The starting design is a 76-residue minibinder that lays its single strand alongside a strand of its target, the glycine cleavage system H protein from Flavobacteriales, with three helices covering the neighbouring surface.

Target sequence: MLIPKNHYYTENHLWLRKIGLYDFCVGITDFAQKEIGEIHLVEYMRQESIIGKENHFGAIHGINKTFSLVAPCEFQIVEMNENVAVKPSHINTDPYNSWFFILSTHISTNEFLTCEEYLQITK

Starting binder: SNHGVILDTELPPEEIARRLRGFAEALQAQGVEILYGYVRRFRRLEAKAQARGDAVRARFYRTLADVFEAYARAGQ

Backbone model:
Amino acid sequence: MLIPKNHYYTENHLWLRKIGLYDFCVGITDFAQKEIGEIHLVEYMRQESIIGKENHFGAIHGINKTFSLVAPCEFQIVEMNENVAVKPSHINTDPYNSWFFILSTHISTNEFLTCEEYLQITK
Amino acid sequence: SNHGVILDTELPPEEIARRLRGFAEALQAQGVEILYGYVRRFRRLEAKAQARGDAVRARFYRTLADVFEAYARAGQ
Repeated sequence: MLIPKNHYYTENHLWLRKIGLYDFCVGITDFAQKEIGEIHLVEYMRQESIIGKENHFGAIHGINKTFSLVAPCEFQIVEMNENVAVKPSHINTDPYNSWFFILSTHISTNEFLTCEEYLQITK
Repeated sequence: SNHGVILDTELPPEEIARRLRGFAEALQAQGVEILYGYVRRFRRLEAKAQARGDAVRARFYRTLADVFEAYARAGQ
């Protein structure tokens, strides 16, 4: 399992890559996509408000299981990735380049796991 | 096949059904057993959402289950 060092991670198997002052591309880790299997349906909550930490804001439904999307921090969804909407299987083949939404948050990156810390929790 | 779908949980049921049509038809063509597998999963998710007081998700999963069940029954 290759885990990029230039990403941040969460205990719920999300990766985040910073793309602006408050903005992050977000996807799921290779560990998570292997557990889910072939991805068929992604659900999300309409984003008219800020999502609170630990709130369920969506799910990924694949052949093996449903994976719950749980907020790692207070945030807003800015955008959904249209390429993933057309071909969710890209998440399975290239998970670290297949972001499916952009988060906006004022929470410090110190609240997220480093690559090394994430490796510890996947043992 | 690559007919995956992204859905906003607050879409009206008729819009959910419209967006699911191609995907549900593709699964039906593979075999209704796959559709019934999803029906059972979505019924469980509906029950879990009800138990935690999440009415929006409960209605969404009920709609998904109802749509897939209709396609499964039509394919037998």

The binder's Val5, Leu7 and Thr9 form backbone hydrogen bonds along the target's His40, Val42 and Tyr44. From the helices, Tyr38 meets target His40, Arg41 reaches the turn around target Gly62, and Arg57 and Tyr61 engage target Glu43. All structures and binding outcomes here are predictions, with no experimental measurements behind them. Each variant is compared with the baseline, the best design so far, and every substitution is in the binder.

What happens on changing glutamate 10 to methionine and leucine 11 to proline? Predicted affinity falls sharply. In this loop, Glu10 rests against target Arg46, while Leu11 has no lasting partner. The variant cannot be placed reliably on the target. Proline may distort the loop, but the two effects cannot be separated.

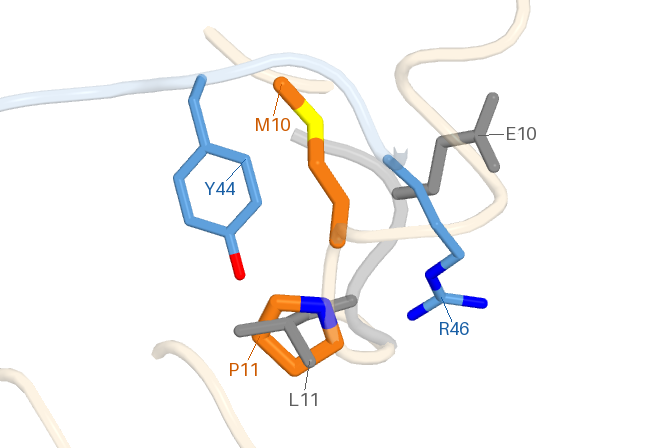
Glutamate 10 to methionine and leucine 11 to proline, overlaid on the earlier pose, with old side chains gray, new ones orange, and target Tyr44 and Arg46 blue. Dashes in these pictures mark polar contacts in a single prediction; the description keeps to bonds found in a majority of the models.

How does arginine 41 to leucine fare? It is predicted to be strongly deleterious. From the second helix, Arg41 hydrogen-bonds to the target's Thr66 and the backbone of Gly62 and Ile63, and lies against Lys65. Leucine's side chain cannot make such bonds, which may be why this variant has no dependable pose.

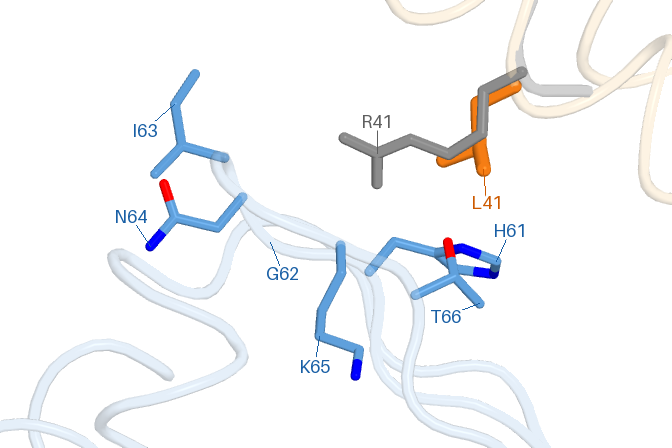
Arginine 41 to leucine, overlaid on the earlier pose beside target His61 through Thr66.

What about isoleucine 6 to valine? The substitution is predicted to be neutral and is not kept. The smaller strand residue still touches target Val42, Tyr44 and Ala85, losing only Val84, so the extra methyl group seems dispensable.

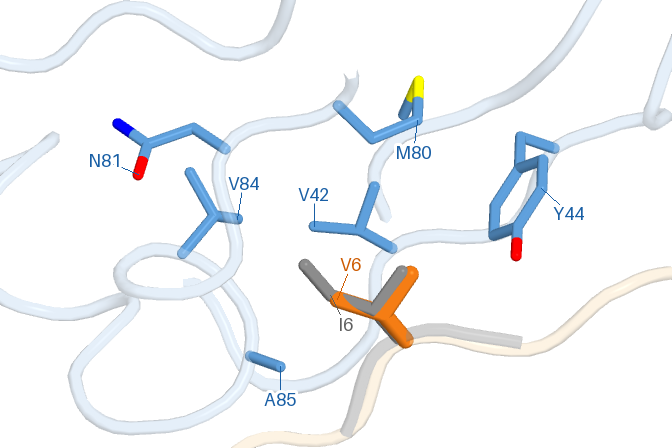
Isoleucine 6 to valine, with target Val42, Tyr44, Val84 and Ala85.

Does changing phenylalanine 60 to asparagine matter? Computed binding hardly moves, and the baseline stays. This third-helix position stops touching target Glu43. Elsewhere, the binder's strand loses some contacts while its His3 gains hydrogen bonds to the target backbone, perhaps offsetting the losses.

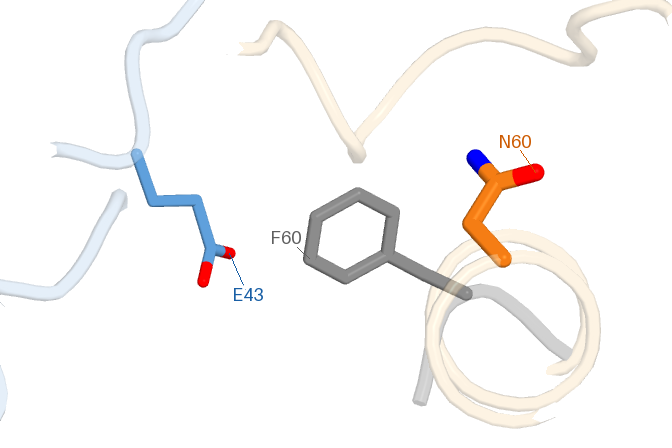
Phenylalanine 60 to asparagine, beside target Glu43.

What follows from arginine 41 to threonine? Computed binding goes down steeply, and no reliable pose emerges. Threonine can hydrogen-bond, but is probably too short to reach the target backbone at Gly62 and Ile63.

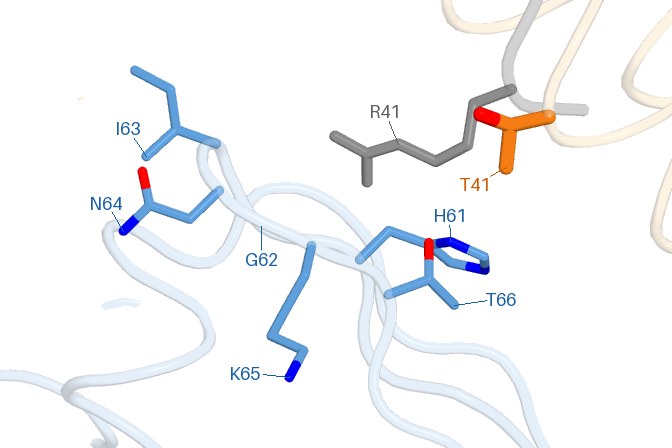
Arginine 41 to threonine, with target Gly62, Ile63, Lys65 and Thr66.

And arginine 41 to serine? This is predicted to impair binding severely, leaving the binder's placement uncertain. As with threonine, a small hydroxyl side chain apparently cannot replace arginine's bonds to the target turn.

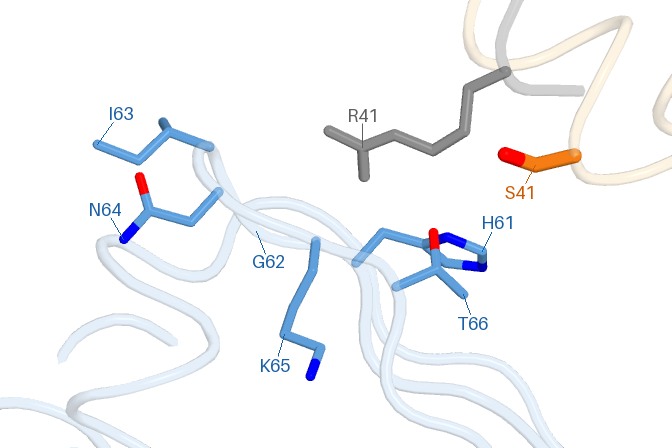
Arginine 41 to serine, facing target His61 through Thr66.

What does leucine 45 to arginine do? Predicted affinity falls. Leu45, on the second helix, only grazes target His61 and Thr66. Arginine settles against Thr66, but binder Arg57 loses its salt bridge to target Glu43, which may cost more than the new contact returns.

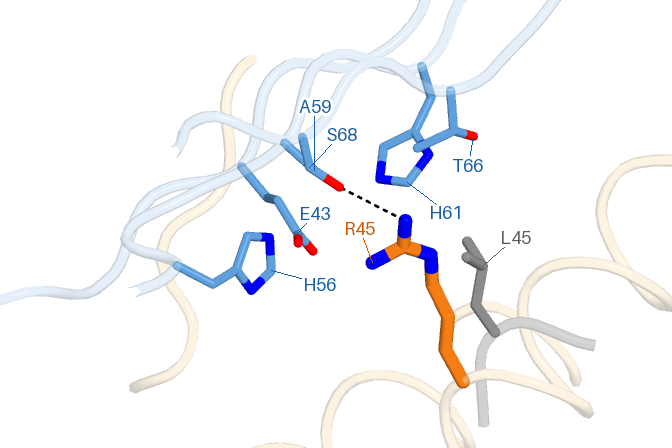
Leucine 45 to arginine, with target Glu43, His61 and Thr66.

How does arginine 41 to lysine compare? It is predicted to be highly deleterious, with no well-defined complex. Lysine keeps the positive charge but lacks arginine's broad array of hydrogen-bond donors, suggesting that charge alone is not enough in this baseline.

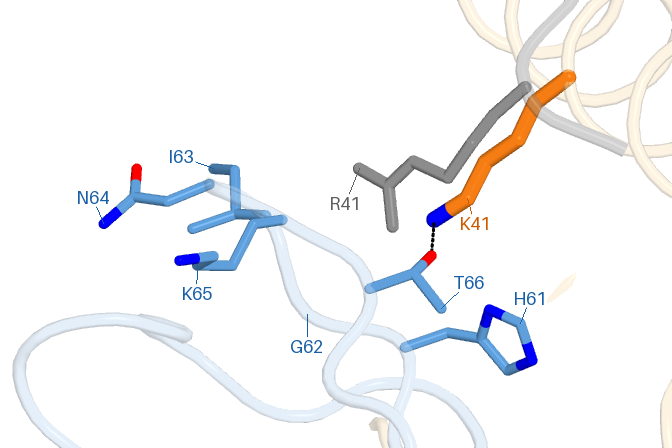
Arginine 41 to lysine, near target Gly62, Ile63 and Thr66.

What if arginine 41 to lysine comes with phenylalanine 42 to valine? Predicted affinity again drops far, and the pose is unresolved. The pair removes both arginine's bonding group and the ring that lies against target His61. Lysine alone already does comparable damage, so valine's share is unclear.

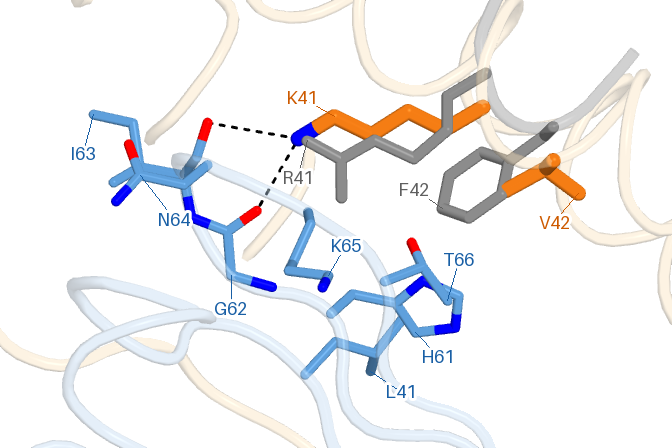
Arginine 41 to lysine and phenylalanine 42 to valine, with target Leu41 and His61 through Thr66.

What comes of pairing isoleucine 6 to valine with tyrosine 38 to lysine? Computed binding goes down heavily, and the binder has no trustworthy placement. Since valine alone is neutral, suspicion falls on losing Tyr38, a second-helix residue that both presses against target His40 and hydrogen-bonds to it.

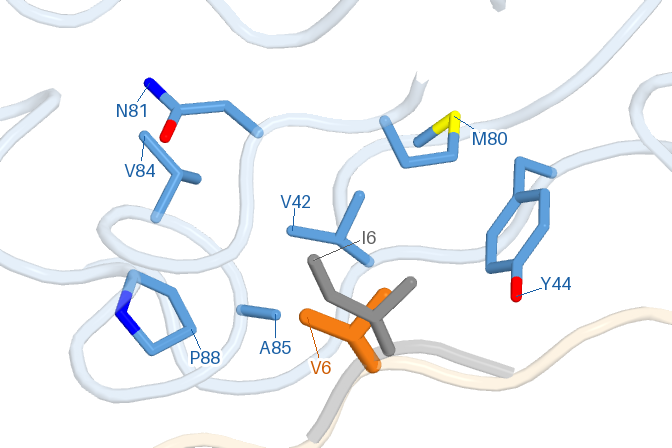
Isoleucine 6 to valine, near target Val42, Tyr44, Val84 and Pro88.

How about isoleucine 6 to valine with glutamate 10 to arginine? Predicted affinity rises, and this pair becomes the baseline. Val6 keeps all of isoleucine's partners here. Where Glu10 merely touches target Arg46, Arg10 hydrogen-bonds to its backbone. Given valine's earlier neutrality, that bond is the likelier explanation, even though it brings two arginines close.

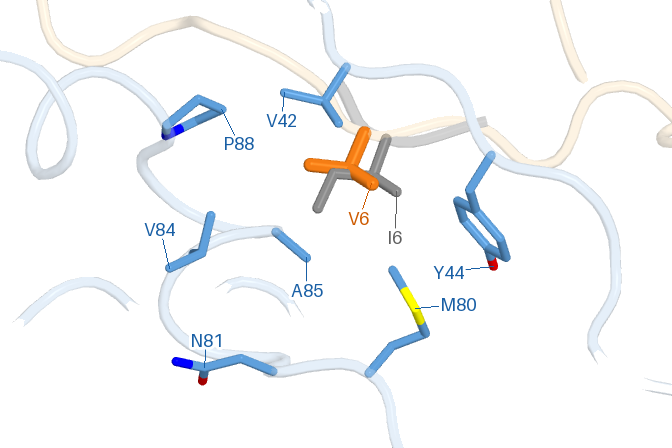
Isoleucine 6 to valine, among target Val42, Tyr44, Val84 and Ala85.

What is the effect of glycine 4 to leucine with threonine 9 to valine? The combination is predicted to improve binding, and both are carried forward. These loop positions flank the binder's strand. Gly4 only brushes the surface, whereas Leu4 nestles among target Ile39, His40, Leu41, Val84, Ala85 and Pro88. Val9 keeps the backbone bond to target Tyr44 and adds contact with Met45. The extra nonpolar burial plausibly outweighs losses such as the salt bridge from binder Asp8 to target Arg46, though neither substitution can be credited alone.

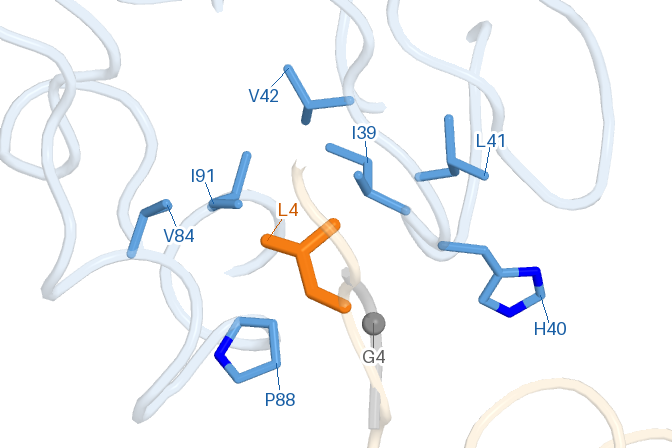
Glycine 4 to leucine, with target Ile39, His40, Leu41, Val84 and Pro88.

Where does phenylalanine 23 to leucine lead? Computed binding goes up, and Leu23 joins the baseline. This first-helix position keeps its contact with target His40 and adds Leu41. Binder Leu27 now reaches target His40, Ile34 meets target Ile63, and Asp8 bonds to the backbone of target Arg46. Removing the bulky ring may let the helices sit closer.

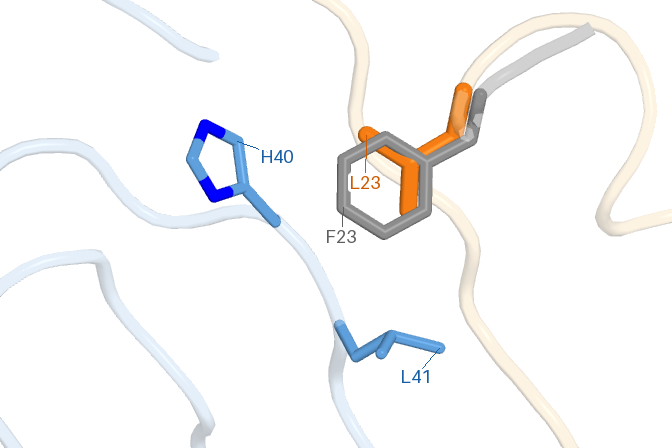
Phenylalanine 23 to leucine, beside target His40 and Leu41.

What do valine 6 to isoleucine and arginine 41 to leucine do together? They are predicted to be neutral, so the baseline is unchanged. Position 6 touches target Val42 and Tyr44 either way. Leu41 gives up arginine's hydrogen bonds and only skims target His61 and Thr66, while binder Tyr38 loses contacts at target Gly62 and Ile63. The same leucine is very costly in the starting design, so the contacts gained since may make the interface less reliant on Arg41.

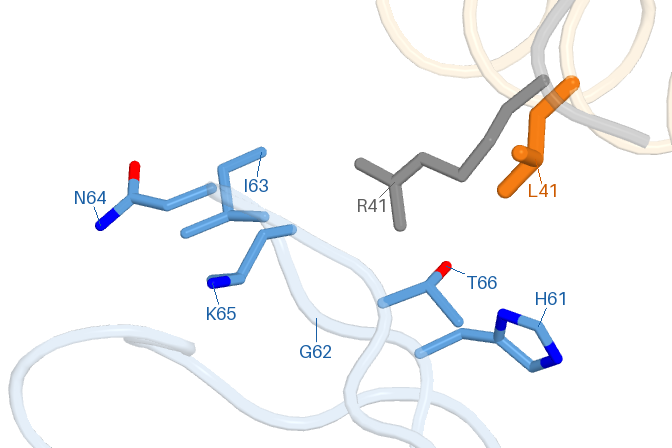
Arginine 41 to leucine, with target His61, Gly62, Ile63 and Thr66.

How do leucine 4 to alanine and arginine 10 to serine fare? Predicted affinity stays about level, and neither is adopted. Ala4 retains only target His40 and Pro88, and Ser10 lets go of target Met45 and Arg46. Binder Val5 and Val6 pick up target Leu41 and Ala85, respectively, but the contacts do not fully explain why the losses cost so little.

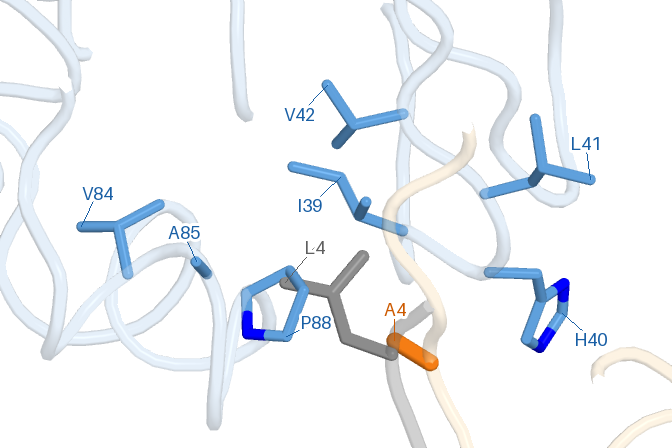
Leucine 4 to alanine, with target His40, Leu41, Ala85 and Pro88.

What happens with phenylalanine 42 to aspartate and tyrosine 61 to phenylalanine? The pair is predicted to impair binding greatly. Phe42 covers target Leu41 and His61, whereas Asp42 finds no stable partner. On the third helix, Phe61 lacks the hydroxyl that bonds to target Glu43 and touches His61 instead. Binder Leu27 and Ile34 also lose their contacts. A charge beside a nonpolar patch, the missing hydrogen bond, or both could be responsible.

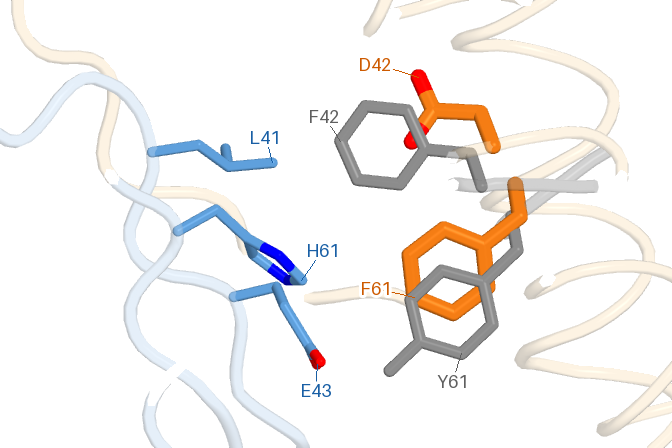
Phenylalanine 42 to aspartate and tyrosine 61 to phenylalanine, with target Leu41, Glu43 and His61.

The best design overall carries Leu4, Val6, Val9, Arg10 and Leu23. Its predicted binding is far better than that of the start, and its interface is modelled with confidence.

Final binder: SNHLVVLDVRLPPEEIARRLRGLAEALQAQGVEILYGYVRRFRRLEAKAQARGDAVRARFYRTLADVFEAYARAGQ

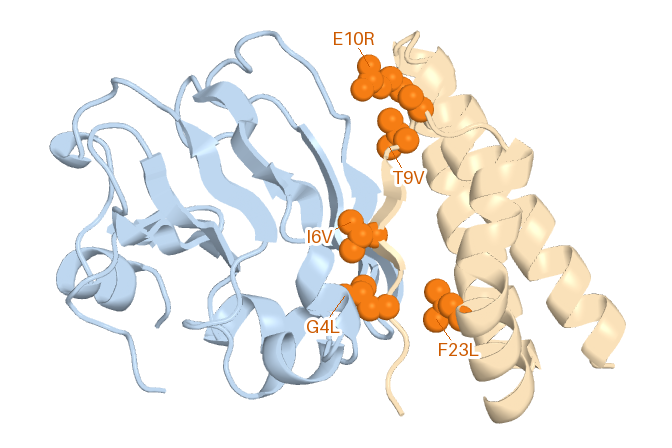
The final complex, with the target pale blue, the binder pale orange, and side chains that differ from the start as orange spheres.

For this target, the predictions favor a binder whose residues 5 to 9 pair with the target backbone from His40 to Tyr44, surrounded by nonpolar side chains. Leucine is preferred to phenylalanine at binder position 23, and either valine or isoleucine serves at 6. Leu4 and Val9 help as a pair and Arg10 probably contributes, although alanine at 4 with serine at 10 is tolerated in the improved design.

On the helices, the predictions favor keeping Tyr38 against target His40, Phe42 over target Leu41 and His61, and Arg57 and Tyr61 as polar partners for target Glu43, though this evidence comes from paired or indirect changes. Arginine is the safest choice at binder position 41, especially when the rest of the interface is less developed. Arginine at 45 is best avoided, as are the combinations of methionine at 10 with proline at 11, valine at 6 with lysine at 38, and aspartate at 42 with phenylalanine at 61.